The starting design is a 66-residue helical minibinder that finds no dependable resting place on its target, a carrier domain-containing protein. All structures and binding effects here are computed, not measured, and may be mistaken.

Target: MPENAELRKVADFLATQPAAAEVTYDDLTRAKTREELGISSLNMILILVNYLKEHTGGTVALKPEWVSRLNDVEGILSVFREIDRESRTAASA

Starting design: MSPKIKKLERILRLLEKHLETLKKKLKETEDEEERKEIARQIDNTEAAIEDIRAHIRRLKEEEEEQ

In silico complex, binder last:
């Protein structure tokens, strides 16, 4: 019943990405793995790079340790959350 | 060279450096649970590197066929 604002933000961004355009908010609530979302590992990495550019203006660089966290939905969400956190830290420095 | 290939090569270099760091960390780690986690990260990083290399190869081949 309660909608998750962070999850909706991620779903809205994924909707702008050709490789993830079919993924919905409901899919993110139900799926456990990236594969259930129909997103290849390569495309998920590219989606992250696009998010970094659009969300942070390029002030936050891709961290390679995020790659190991992209196989499940909770990992994906945690990476998006961490990028948002890093964006605030980078802007303050 | 195409901008997409340049972007992928930059990501590839980043992941190759990360893989090197992980392998060094594994050598220095004695705890069994930590070693298992580092090994998993190595496997995931190697898989991503292979995917990116294969994609770059496909893009270069497409350019030559045109």

Each mutant is built from, and compared with, the best design so far, called the parent. Replacements are always in the binder.

Problem: What do Leu14Gln, Leu15Trp, Arg40Lys and Ile52Gln do, at positions with no reliable contacts yet?

Solution: Predicted affinity falls. This mutant cannot be placed reliably either, so contacts offer no explanation.

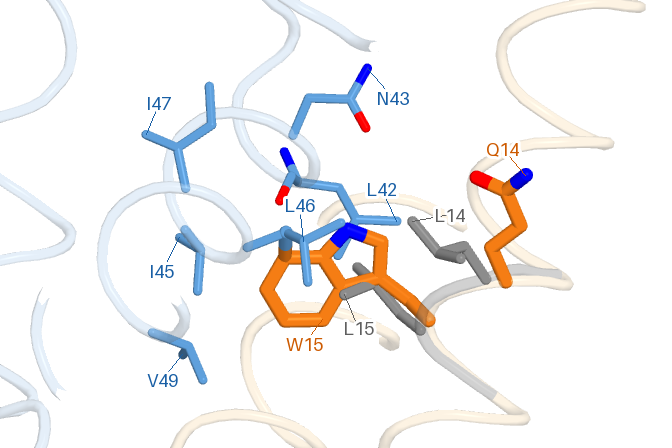
Leu15Trp and Leu14Gln near target Leu42, Ile45 and Leu46, with the parent overlaid on the mutant's pose (old side chains gray, new orange, target blue). Only one of the repeated predictions is pictured each time, with dashes for its possible hydrogen bonds; the text counts only contacts that most of the models share.

Problem: From the same unsettled start, what follows from Leu14Met, His18Tyr, Thr45Val and Asp51Glu?

Solution: Predicted affinity rises sharply, and this mutant becomes the parent. On helix 1, Met14 lies against target Leu62 and Pro64, and Tyr18 against target Pro64 and Glu65. On helix 2, Val45 meets target Ser68, while Glu51 hydrogen-bonds to the backbone of target Ser41 and Leu42. Nonpolar packing and glutamate's longer reach plausibly cooperate, though no replacement is isolated.

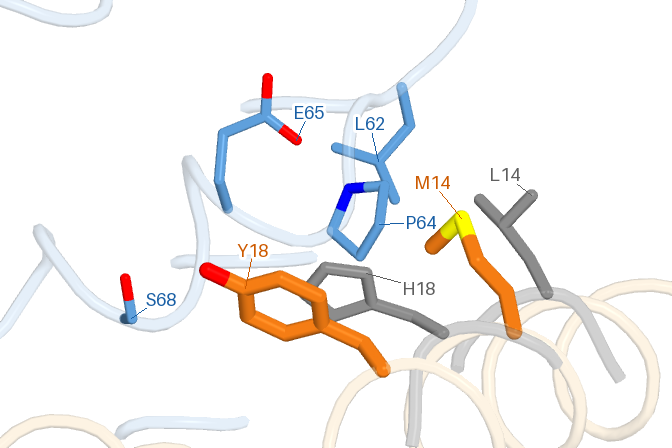
His18Tyr and Leu14Met beside target Leu62, Pro64, Glu65 and Ser68.

Problem: Ile11 rests on target Leu62, and Gln41 on target Ser68. How do Ile11Asp and Gln41Asn fare?

Solution: The mutant is predicted to bind far worse, and its placement becomes uncertain. Burying a charge against leucine is probably costly, although shortening residue 41 may contribute.

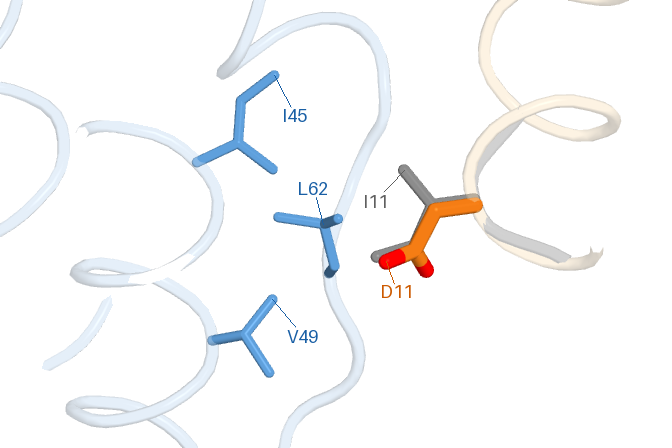
Ile11Asp, overlaid on the parent's pose, near target Ile45, Val49 and Leu62.

Problem: Lys7 grazes target Val49, Asn44 hydrogen-bonds to target Asn71 and the Ser68 backbone, and Glu51 holds the target's 41–42 backbone. What about Lys7Arg, Asn44Gly and Glu51Trp?

Solution: Predicted affinity is much lower, with no clear docking. Both sets of hydrogen bonds are presumably lost, and glycine may loosen the helix.

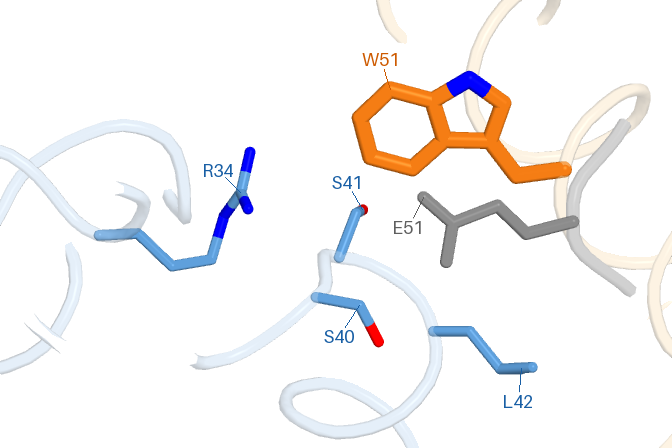
Glu51Trp with target Arg34, Ser40, Ser41 and Leu42.

Problem: Tyr18 covers target Pro64, and Ala48 brushes target Ser41, Ile45 and Val67. What if Tyr18Phe and Ala48Val accompany Asn44Leu and Glu51Gly at the hydrogen-bonding positions?

Solution: Predicted affinity drops steeply, and no trustworthy arrangement remains. Neither leucine nor glycine offers side-chain hydrogen bonds, a likely part of the cost.

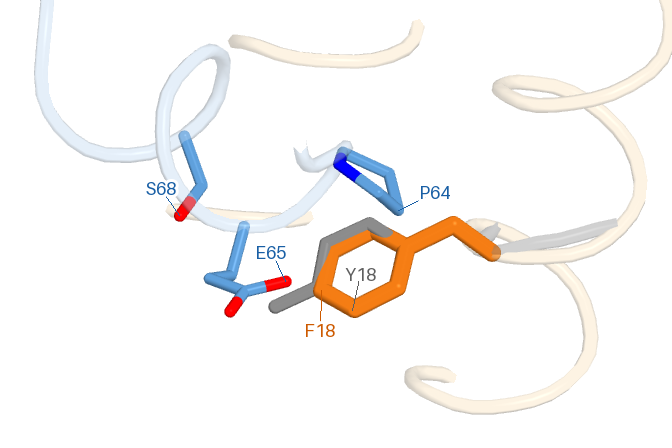
Tyr18Phe, overlaid on the parent's pose, near target Pro64, Glu65 and Ser68.

Problem: Leu8 skims target Leu42 and Leu46, Tyr18 contacts target Pro64 and Glu65, and Gln41 meets target Ser68. What comes of Leu8Met, Tyr18Arg and Gln41His?

Solution: Binding is predicted to be far worse, and the pose is unresolved. Arginine could pair with target Glu65, but may substitute poorly for a ring against proline.

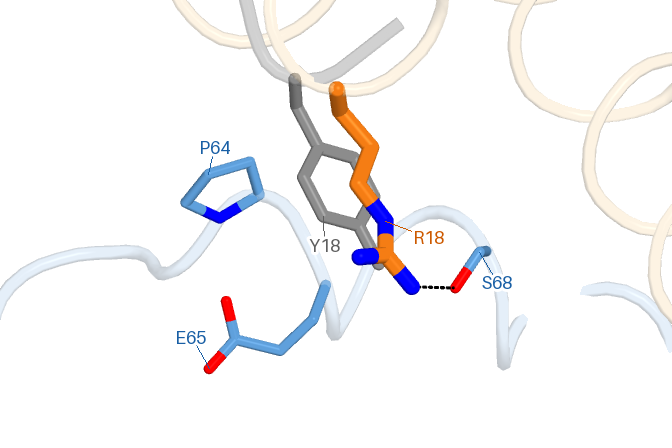
Tyr18Arg with target Pro64, Glu65 and Ser68.

Problem: Leu8 lies near target Leu42, Ile11 on target Leu62, and Gln41 and Asn44 on target Ser68. How does the parent respond to Leu8Tyr, Ile11Phe, Gln41His and Asn44Thr?

Solution: Predicted affinity falls a long way, leaving no definite fit. The rings may crowd the interface, and threonine may not reach asparagine's partners.

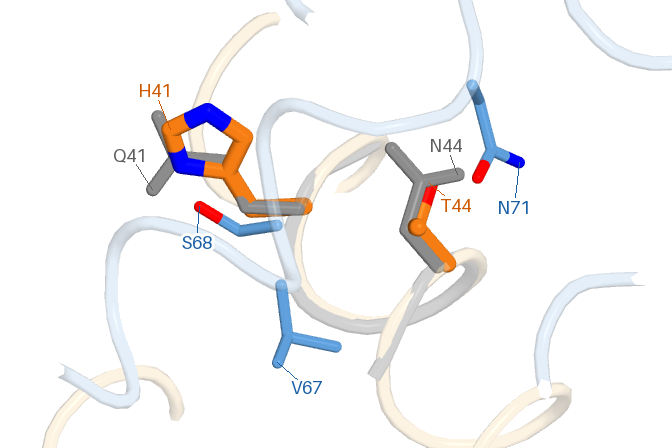
Asn44Thr and Gln41His, overlaid on the parent's pose, near target Val67, Ser68 and Asn71.

Problem: Met14 touches target Leu62 and Pro64, and Glu51 bonds to target Ser41 and Leu42. What happens when Met14Leu and Glu51Asp restore the starting residues?

Solution: Predicted affinity is lower. Leu14 keeps the same neighbours, but Asp51 loses the backbone hydrogen bonds, probably because it is one carbon shorter. The binder still docks, suggesting that Tyr18 and Val45 together suffice to settle it.

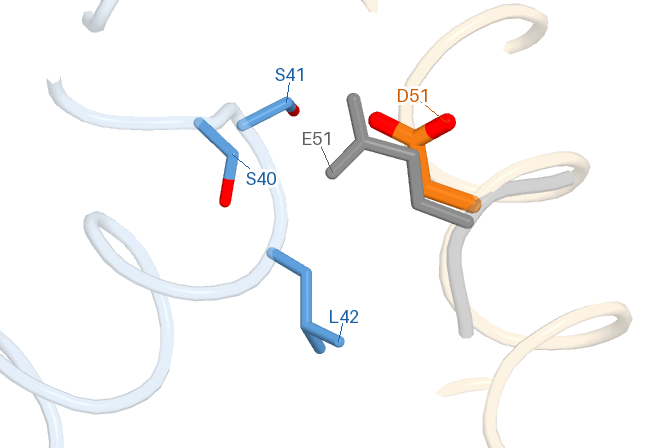
Glu51Asp beside target Ser40, Ser41 and Leu42.

Problem: Leu15 sits against target Pro64 and Val67, while Asn44 bonds to target Ser68 and Asn71. What do Leu15Val and Asn44Ile change?

Solution: This mutant is predicted to bind worse. Val15 retains only target Val67, and Ile44 touches both old partners without hydrogen-bonding. Either loss could be responsible.

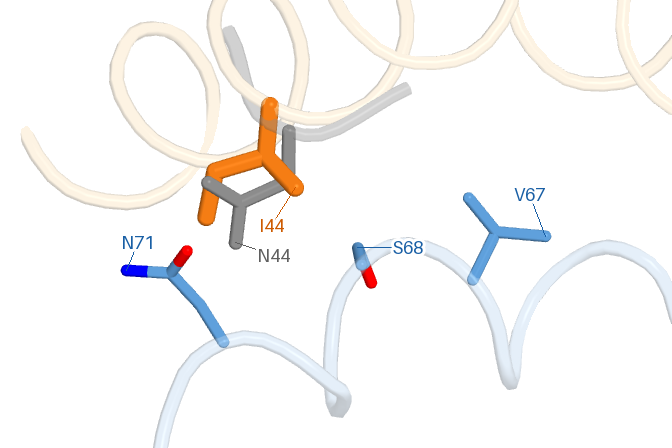
Asn44Ile with target Val67, Ser68 and Asn71.

Problem: Asp31, in the binder's loop, has no lasting target contact, and Gln41 leans on target Ser68. What is the effect of Asp31Ser and Gln41Lys?

Solution: Predicted affinity rises, and both replacements pass into the parent. Ser31 makes no persistent contact and Lys41 still meets target Ser68, so the contacts leave the gain unexplained.

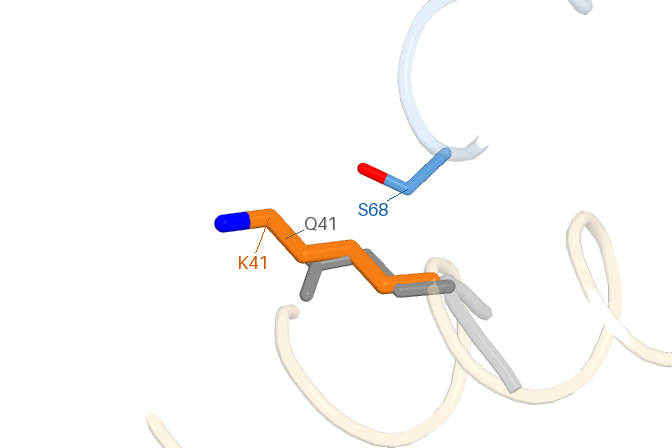
Gln41Lys beside target Ser68.

Problem: Met14 contacts target Leu62 and Pro64, Ala48 grazes target Ile45, and Asn44 and Glu51 bond to the target backbone. How do Met14Val, Asn44Gln, Ala48Tyr and Glu51Asn perform?

Solution: Much weaker binding is predicted, without a settled pose. Tyrosine may not fit alanine's space, and the altered lengths at 44 and 51 may misplace their polar groups.

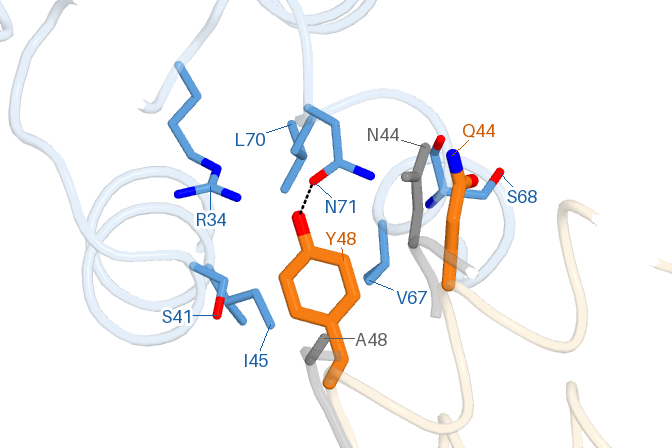
Ala48Tyr and Asn44Gln among target Ser41, Ile45, Val67, Ser68 and Asn71.

Problem: Leu8 skims target Leu46, Tyr18 covers target Pro64, Lys41 meets target Ser68, and Glu51 bonds to target Ser41 and Leu42. What about Leu8Ile, Tyr18Trp, Lys41Tyr and Glu51Gln?

Solution: Predicted affinity is far lower, and the docking is doubtful. Glutamine matches glutamate's length, so charge may matter at 51, but the bulkier rings could equally be at fault.

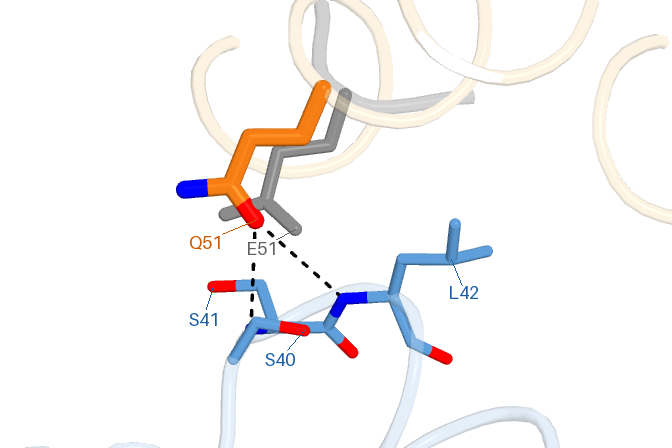
Glu51Gln with target Ser40, Ser41 and Leu42.

Problem: The binder's Ala47 and Glu65 have no regular target partners, while His55 rests on target Leu42. What do Ala47Glu, His55Glu and Glu65Ala bring?

Solution: The mutant is predicted to bind better and becomes the parent. Glu47 forms a salt bridge with target Arg34, hydrogen-bonds to target Asn71 and touches target Ser41. These contacts probably outweigh repulsion from nearby target Glu35. Glu55 still meets target Leu42 and Ala65 remains unengaged, though either might contribute.

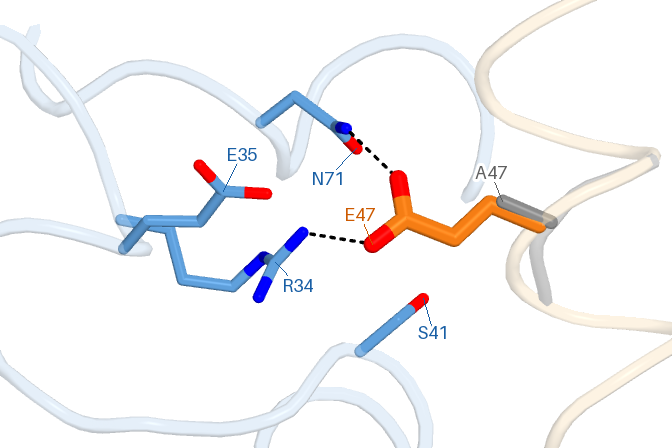
Ala47Glu among target Arg34, Glu35, Ser41 and Asn71.

Problem: Lys7 brushes target Leu46 and Val49, Leu15 contacts target Pro64 and Val67, and Glu55 meets target Leu42. Where do Lys7Leu, Leu15Val and Glu55Gln lead?

Solution: Predicted affinity is about unchanged, so the parent stays. Leu7 grazes target Val49, Val15 keeps only target Val67, and Gln55 keeps target Leu42. Valine seems tolerable at 15, which points to Asn44Ile as the likelier cost in their earlier pairing.

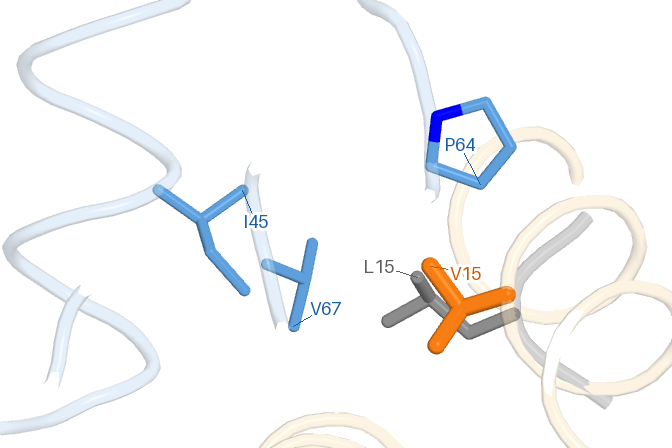
Leu15Val near target Ile45, Pro64 and Val67.

Problem: Ile11 nestles against target Ile45 and Leu62, Lys41 meets target Ser68, and Glu51 holds the target backbone. What results from Ile11Val, Lys41Arg and Glu51Ile?

Solution: Predicted affinity falls sharply, and the binder has no reliable position. Isoleucine cannot make glutamate's hydrogen bonds, and valine may underfill the nonpolar patch.

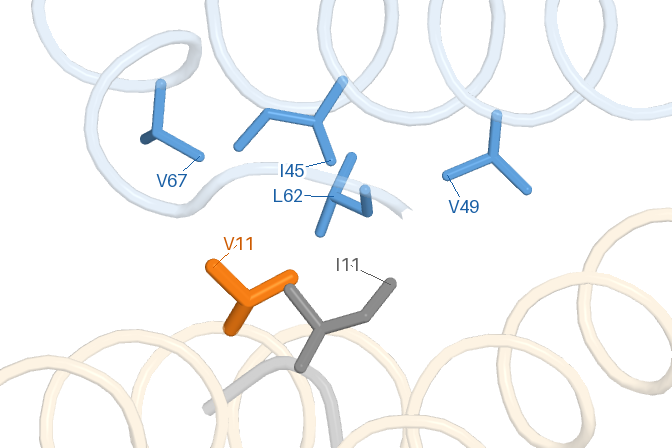
Ile11Val with target Ile45, Val49, Leu62 and Val67.

Problem: Lys7 lies near target Val49, while Lys41, Asn44 and Val45 surround target Ser68. How do Lys7Asn, Lys41Arg, Asn44Glu and Val45Thr fare?

Solution: The mutant is predicted to bind much worse. Arg41 and Tyr18 gain hydrogen bonds to target Ser68, but Glu44 makes neither of asparagine's, Thr45 hardly reaches that serine, and Glu47 loses its bond to target Asn71. The new bonds apparently cannot repay these losses.

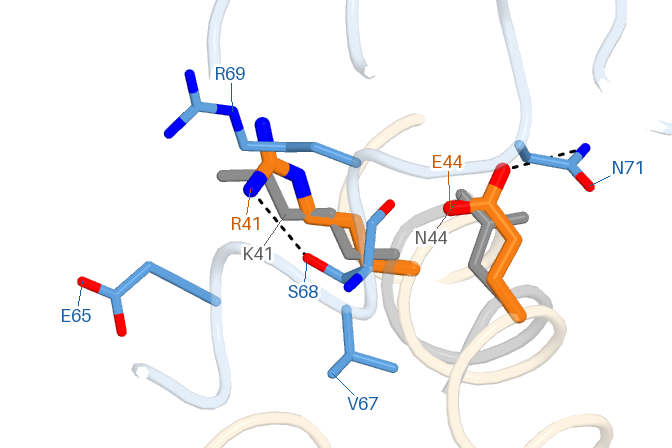
Asn44Glu and Lys41Arg near target Ser68, Arg69 and Asn71.

Problem: Tyr18 spans target Pro64 and Glu65, and Asn44 links target Ser68 and Asn71. What follows from Tyr18Leu and Asn44Ser?

Solution: Predicted affinity is far lower. Leu18 touches only target Pro64, and Ser44 keeps only the bond to target Asn71, to which Glu47 no longer bonds. Lys7 settles against target Val49, but the smaller side chains probably give up too much.

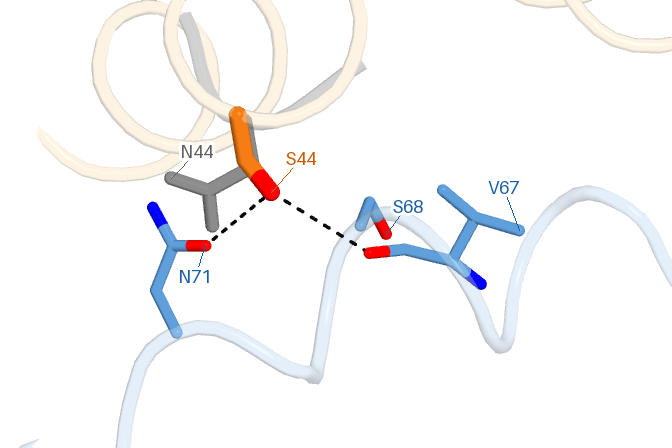
Asn44Ser beside target Val67, Ser68 and Asn71.

The best design overall carries Leu14Met, His18Tyr, Asp31Ser, Gln41Lys, Thr45Val, Ala47Glu, Asp51Glu, His55Glu and Glu65Ala. It has a confidently modelled interface and is predicted to bind far better than the start.

Final design: MSPKIKKLERILRMLEKYLETLKKKLKETESEEERKEIARKIDNVEEAIEEIRAEIRRLKEEEEAQ

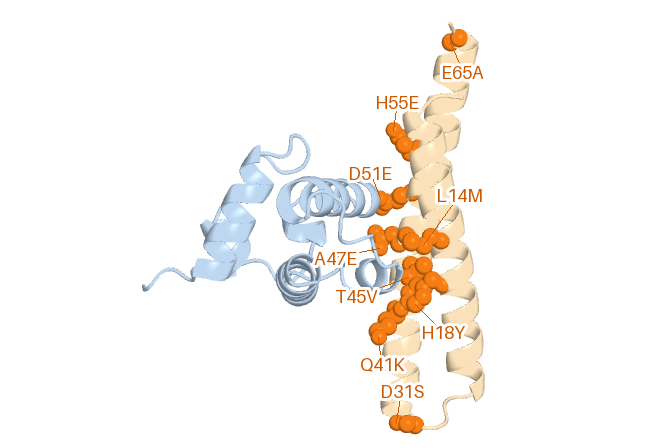
The final complex, with the target pale blue, the binder pale orange and the replaced side chains as orange spheres.

On helix 1, the predictions favor nonpolar Ile11, Met14 and Leu15 against target Ile45, Leu62, Pro64 and Val67, with Tyr18 over target Pro64 and Glu65. On helix 2, they favor Lys41 and Val45 beside target Ser68, plus precisely placed polar groups: Asn44 for target Ser68 and Asn71, Glu47 for target Arg34, and Glu51 for the backbone of target Ser41 and Leu42.

Binder positions 7, 15 and 55 appear to allow some variation. Although every mutant combines several replacements, the predictions argue against charge at 11, bulk at 48, and exchanging Tyr18, Asn44 or Glu51, even for close chemical relatives.